# Substitutions in a nanobody against a putative bacterial sensory transduction regulator from Corynebacterium

Target: MSTEFPLVTPERLTHILAGYGVVPEIDGDYLAAELDGLFLLMQIQAPQVMRMAVIRENVPIAAERFPELEAWSGFSNRMSMFGKTVVGSDADSGVFVRRDCAFPIRNGASDEQLQEWIDAGFESAFELFDALRFDLNLP

Starting nanobody (both chains numbered sequentially): QVQLVESGGGLVQAGGSLRLSCAASGFIFTSLYVAWYRQAPGKEREWVAAIGVREDSTKYADSVKGRFTISRDNAKNTVYLQMNSLKPEDTAVYYCYVETFDPYWGQGTQVTVSA

Co-folded model of the target and the binder:
């Protein structure tokens, strides 16, 4: 017996996010929202992938910390089954760190699956925030 | 999809000013990182200025600090680069750069500063 779930759309995600008290703005494939000191970004990269990140606004990280953060992110990505830690450097603008999550949506998803995936995206971001603060001694 | 169109370039005498604009479709501040880059003939593209989500999160290359100001106007979905005290060395094609999950580049606008 084959099972099919409804397709994932920006309108469905908006409805589900309302349950989190989140009111996104939709623009093309993207959904974005400001959350008390945080920024939610989602993308429906149709038809295959939904991407999600929860980001703190610019966290000042000294350029000298780049080799440490790059090494840490490599370890994190090798050891983690979920979420991709992205570290970048600009010679004059400093270092940034974020975590990107991706979820397969080609065959649709139930509302419960979407809620679980959104929860996982938030959890992954907060795990990163904790690691930056407690393991890497950053703000 | 994010689309970026730069404007405001042109020919100006040294000491003059220009204001570059980058109009975006699809980024009413869904962007995490917005920057200007420039590329002079025969040279590598170089970073000029960046602005974060907050307007007070600005950074500049040493070569333009004090002369250039990056800003954003949320109501117009536009990012600006105000360029003052221009020098012939500032001659280049200027590119707007926006990063979401993916990088996006504009097509560039020419700035030429004559002696």
């Amino acid at each position: 017996m084959s099972t099919e779930f409804p397709l994932v759309t920006p309108e469905r995600l908006t409805h589900i996010l309302a349950g989190y008290g989140v009111v996104p703005e939709i623009d093309g494939d993207y959904l974005a929202a400001e959350l008390d000191g945080l920024f939610l970004l989602m993308q429906i990269q149709a038809p295959q992938v939904m991407r999600m990140a929860v980001i703190r606004e610019n966290v000042p990280i000294a350029a000298e910390r780049f080799p440490e953060l790059e090494a840490w992110s490599g370890f994190s990505n090798r050891m983690s089954m979920f979420g991709k830690t992205v570290v970048g450097s600009d010679a004059d603008s400093g270092v940034f760190v974020r975590r990107d999550c991706a979820f397969p949506i080609r065959n649709g998803a139930s509302d419960e699956q979407l809620q679980e995936w959104i929860d996982a995206g938030f959890e992954s971001a907060f795990e990163l925030f904790d690691a930056l603060r407690f393991d890497l001694n950053l703000p | 999809q994010v689309q970026l169109v730069e404007s405001g370039g042109g020919l100006v005498q040294a000491g003059g000013s220009l204001r570059l604009s980058c109009a975006a479709s699809g980024f009413i501040f869904t962007s995490l990182y917005v920057a200007w880059y420039r590329q002079a003939p025969g040279k590598e593209r170089e970073w000029v200025a960046a602005i974060g989500v907050r307007e007070d999160s600005t950074k500049y290359a040493d070569s333009v600090k004090g002369r250039f100001t990056i800003s954003r106007d949320n109501a117009k979905n536009t990012v600006y680069l105000q360029m003052n005290s221009l020098k012939p060395e500032d001659t280049a094609v200027y590119y707007c750069y926006v990063e979401t999950f993916d990088p996006y580049w504009g097509q560039g606008t020419q700035v030429t500063v004559s002696a």

All structures and effects on binding are computed estimates, not measurements.

## T100->R

Q: How does arginine in place of the binder's CDR3 threonine fare?

A: The mutant ranks about level with the parent, which stays. T100 hydrogen-bonds to the target's Y30. Arginine still leans on that ring and trades the bond for a salt bridge to target D27, while binder F27 loses its backbone bond to D27. Gains and losses may cancel.

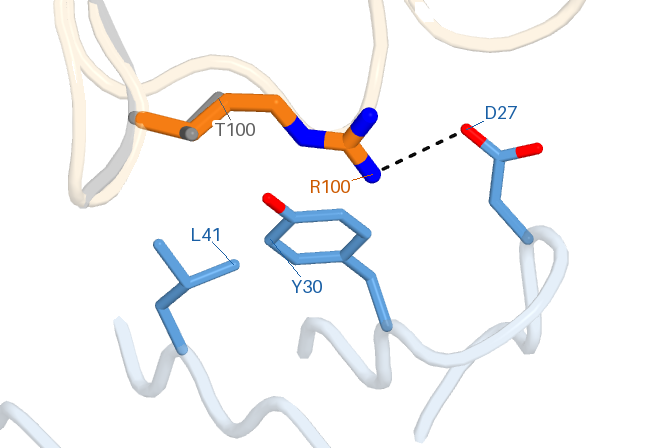
T100->R near target D27, Y30 and L41, with the old side chain gray, the new one orange and target residues blue. Throughout, dashed lines are the polar contacts of just the one model drawn; the text counts only contacts that most of the models share.

## E99->I

Q: What happens when this CDR3 glutamate becomes hydrophobic?

A: The substitution is predicted to be harmful. E99 only grazes the target's F96 and R98, yet the mutant has no reliable placement. Perhaps the negative charge matters near that arginine.

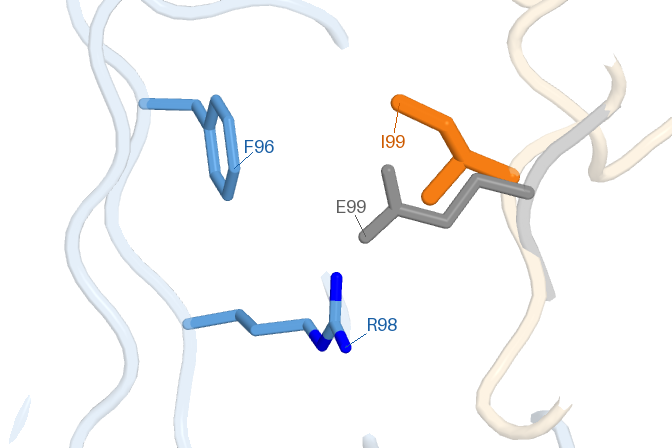
E99->I, overlaid on the parent's pose, near target F96 and R98.

## D102->F

Q: And an aromatic ring for the CDR3 aspartate?

A: This mutant ranks far worse. D102 forms a salt bridge with the target's R51, which phenylalanine cannot do. No dependable pose emerges, suggesting that the charge pair helps anchor the loop.

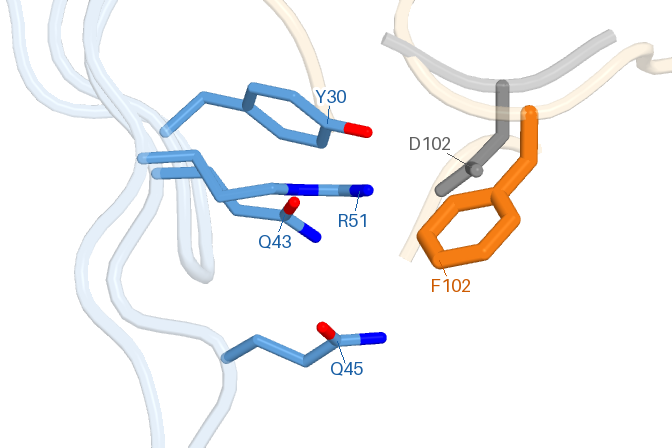
D102->F, overlaid on the parent's pose, near target Y30, Q43, Q45 and R51.

## L32->I

Q: Does swapping isomers in CDR1 matter?

A: It is predicted to be harmless, without displacing the parent. Leucine skims the target's F39 and I55, whereas isoleucine rests against I55 and R98. Binder F27 loses its backbone bond to target D27, possibly offsetting the closer fit.

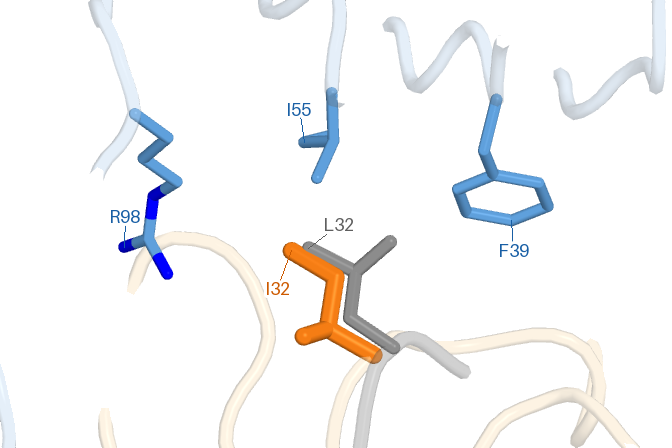
L32->I beside target F39, I55 and R98.

## T100->Q

Q: What does glutamine do at this CDR3 position?

A: The mutant is predicted to bind worse. Threonine's hydrogen bond and packing with the target's Y30 give way to an uncertain pose. Glutamine is polar too, but may lack both threonine's compact fit and arginine's compensating charge.

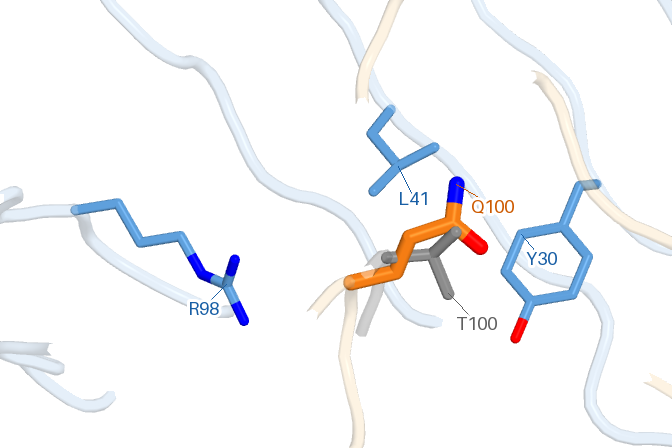
T100->Q near target Y30, L41 and R98.

## T30->V

Q: What follows from replacing this CDR1 hydroxyl with a methyl?

A: The mutant ranks better and becomes the parent. Threonine hardly reaches the target's F39, while valine nestles against its Y30, A32 and L41. That largely nonpolar patch plausibly prefers a fully hydrocarbon side chain. Nearby, binder F29 takes over from I28 at target E25 and also meets D27, and binder L32 gains contact with target R98.

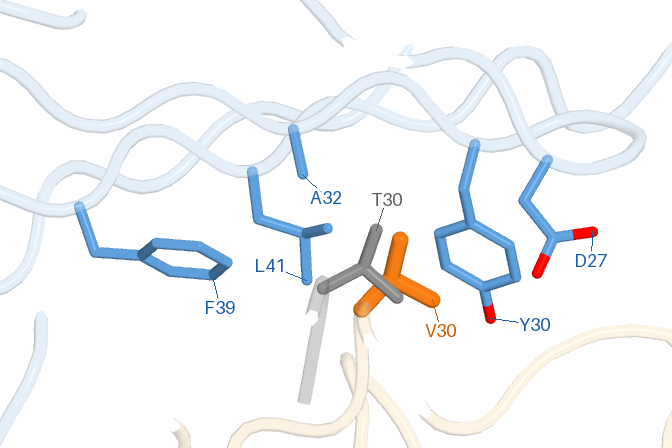
T30->V among target D27, Y30, A32, F39 and L41.

## F29->S

Q: How does a small polar residue compare with this CDR1 ring?

A: The ranking hardly moves, and the parent is kept. Phenylalanine lies against the target's E25 and D27, while serine just brushes D27. Binder Y33 gains contacts with target S89 and F96, and binder W47 loses target D90. The ring seems dispensable.

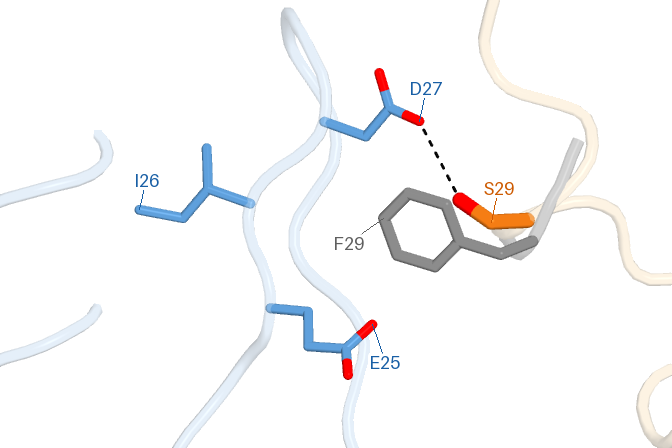
F29->S beside target E25, I26 and D27.

## F29->Y

Q: What if the same ring gains a hydroxyl?

A: This is predicted to be harmless, and F29 stays. Tyrosine keeps contact with the target's E25 and exchanges D27 for A32. Binder Y33 loses a hydrogen bond to target S93, and binder E55 nears the like-charged target E57, at no evident net cost.

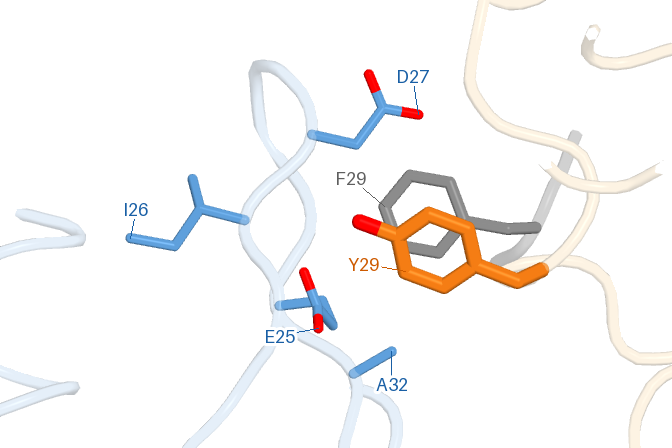
F29->Y beside target E25, I26, D27 and A32.

## T100->I

Q: How does a threonine-to-hydrocarbon substitution fare in CDR3?

A: It ranks worse. Isoleucine touches the target's Y30 and L41 and bonds through its backbone to R98, but cannot keep threonine's hydrogen bond to Y30. Binder F29 also loses target E25 and D27, and binder V30 loses target Y30. The missing bond and disturbed CDR1 may both contribute.

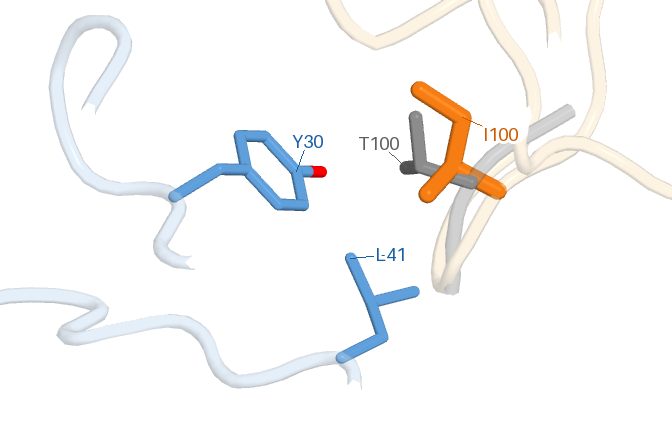
T100->I beside target Y30 and L41.

## F101->L

Q: What is the effect of leucine at this CDR3 position?

A: Predicted binding is worse. F101 sits among the target's L41, M42, Q43, R51, M52, A53 and D100. Leucine keeps only L41 and R51 of these, adding Y30 and backbone bonds to R51 and R98. It probably underfills a site suited to a broad, flat ring.

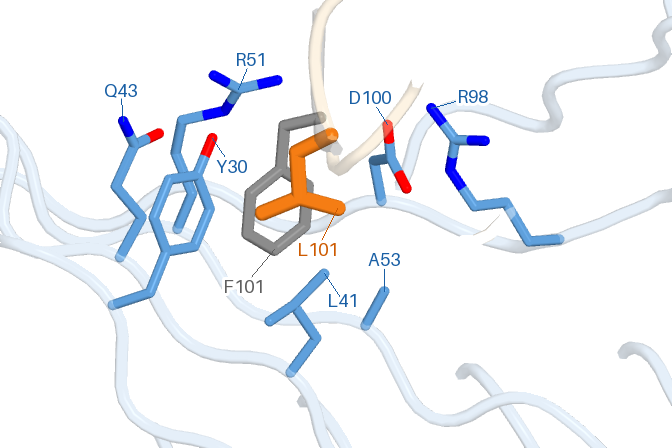
F101->L among target Y30, L41, Q43, R51, A53, R98 and D100.

## F101->I

Q: And isoleucine there?

A: The mutant ranks far worse. The ring's extensive packing is replaced by no trustworthy pose at all. Isoleucine also lacks the ring's reach, and branching beside the backbone may make it a poorer fit than leucine.

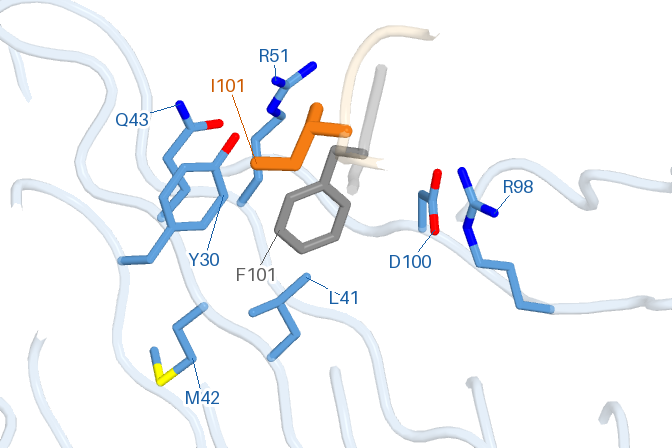
F101->I, overlaid on the parent's pose, near target L41, M42, Q43, R51 and D100.

## D56->S

Q: What does removing this CDR2 charge do?

A: The substitution is predicted to be neutral and is not kept. Neither aspartate nor serine makes lasting contact with the target, which likely explains the indifference.

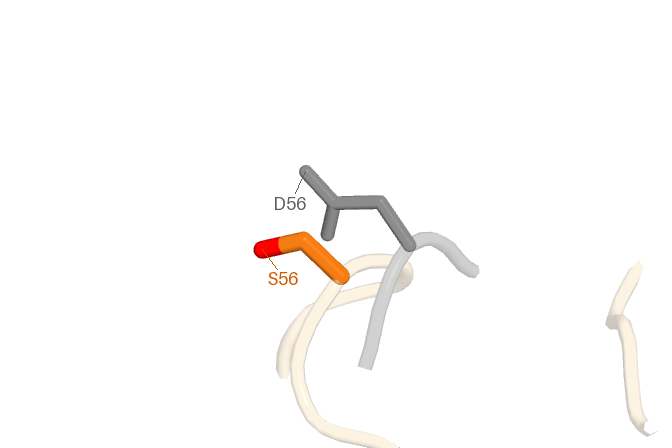
D56->S, with no target residue close enough to draw.

## G52->F

Q: What happens when this CDR2 glycine gains a large side chain?

A: The mutant ranks far better and is the new parent. Glycine has no stable contact, whereas phenylalanine lies along the target's S93, G94, V95 and F96, apparently filling vacant space. Binder R54 also gains packing with target I55 and a backbone-to-backbone hydrogen bond with N58.

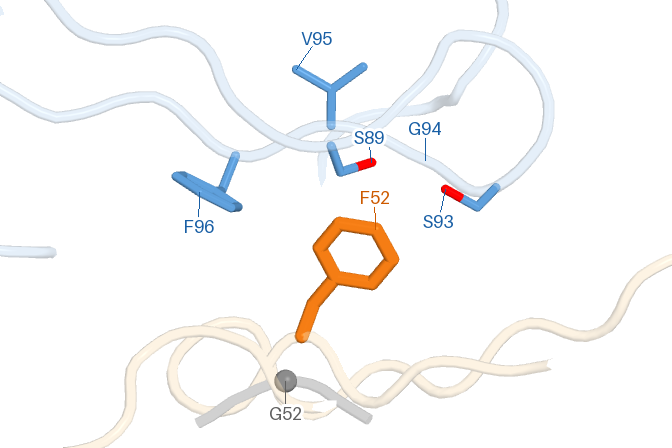
G52->F near target S89 and S93 to F96, with the old binder overlaid on the new pose.

## F27->L

Q: How does leucine compare with this CDR1 phenylalanine?

A: The two rank about equally, so F27 remains. Its backbone hydrogen bond to the target's D27 gives way to glancing contacts with D27 and Y30. Neither bond nor ring appears essential.

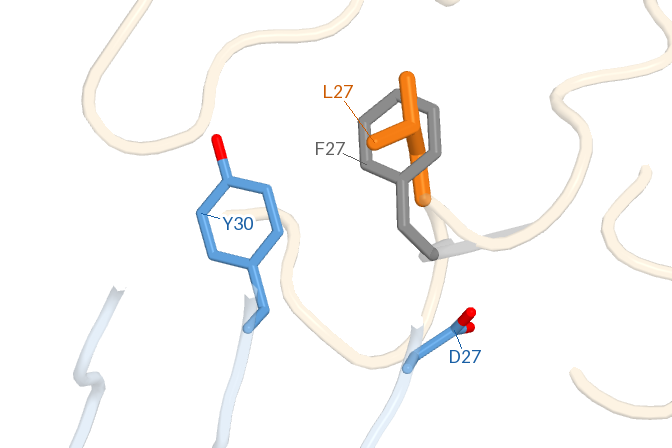
F27->L beside target D27 and Y30.

## F52->I

Q: What if the newly added CDR2 ring becomes a branched aliphatic chain?

A: The substitution is predicted to be helpful and is kept. Of the ring's partners, isoleucine touches only target G94. However, binder Y33 gains a hydrogen bond to the target's S93 backbone, and binder T100 a backbone bond to target R98. A more compact filler may let the surrounding loops settle.

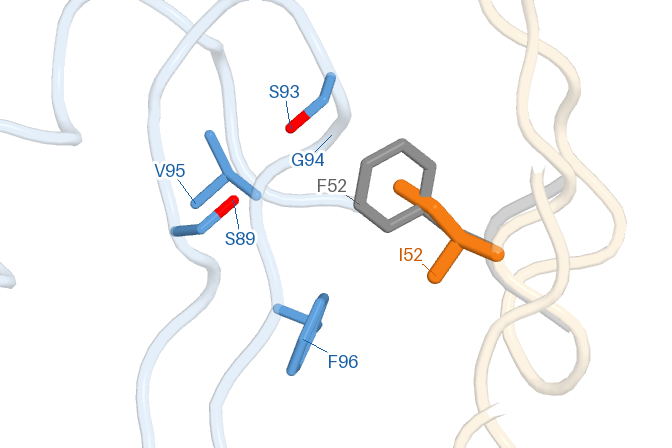
F52->I near target S89 and S93 to F96.

## The resulting design and the target's preferences

The best design carries T30->V + G52->I and ranks far better than the start, with a confidently modelled interface.

Final sequence: QVQLVESGGGLVQAGGSLRLSCAASGFIFVSLYVAWYRQAPGKEREWVAAIIVREDSTKYADSVKGRFTISRDNAKNTVYLQMNSLKPEDTAVYYCYVETFDPYWGQGTQVTVSA

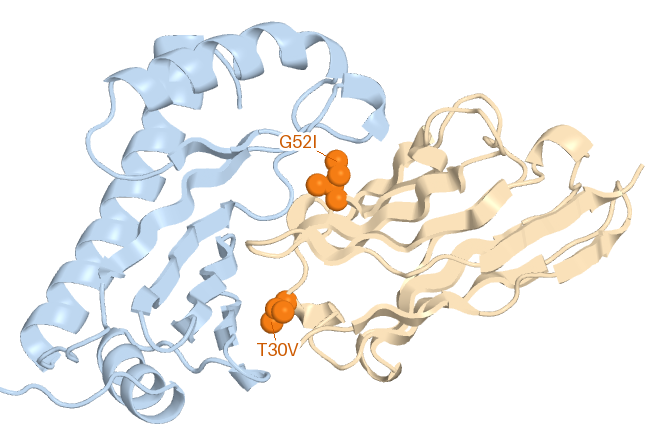
The final complex, target pale blue and binder pale orange, with changed side chains as orange spheres.

The predictions favor keeping the binder's CDR3 core: an aromatic ring at 101 in the site around target L41, R51 and A53, an acid at 102 for target R51, and glutamate at 99, which ends up salt-bridged to target R98. Binder position 100 suits a residue with a polar partner, either threonine with target Y30 or arginine with target D27.

The predicted gains come from nonpolar side chains at two underused binder positions: valine at 30, against target Y30 and L41, and a hydrophobic residue at 52 near target G94, where isoleucine outranks phenylalanine. Binder positions 27, 29, 32 and 56 tolerate the substitutions tried.

The predictions argue against hydrophobic replacements for the binder's E99, T100 or D102, glutamine at 100, and trading the F101 ring for leucine or isoleucine.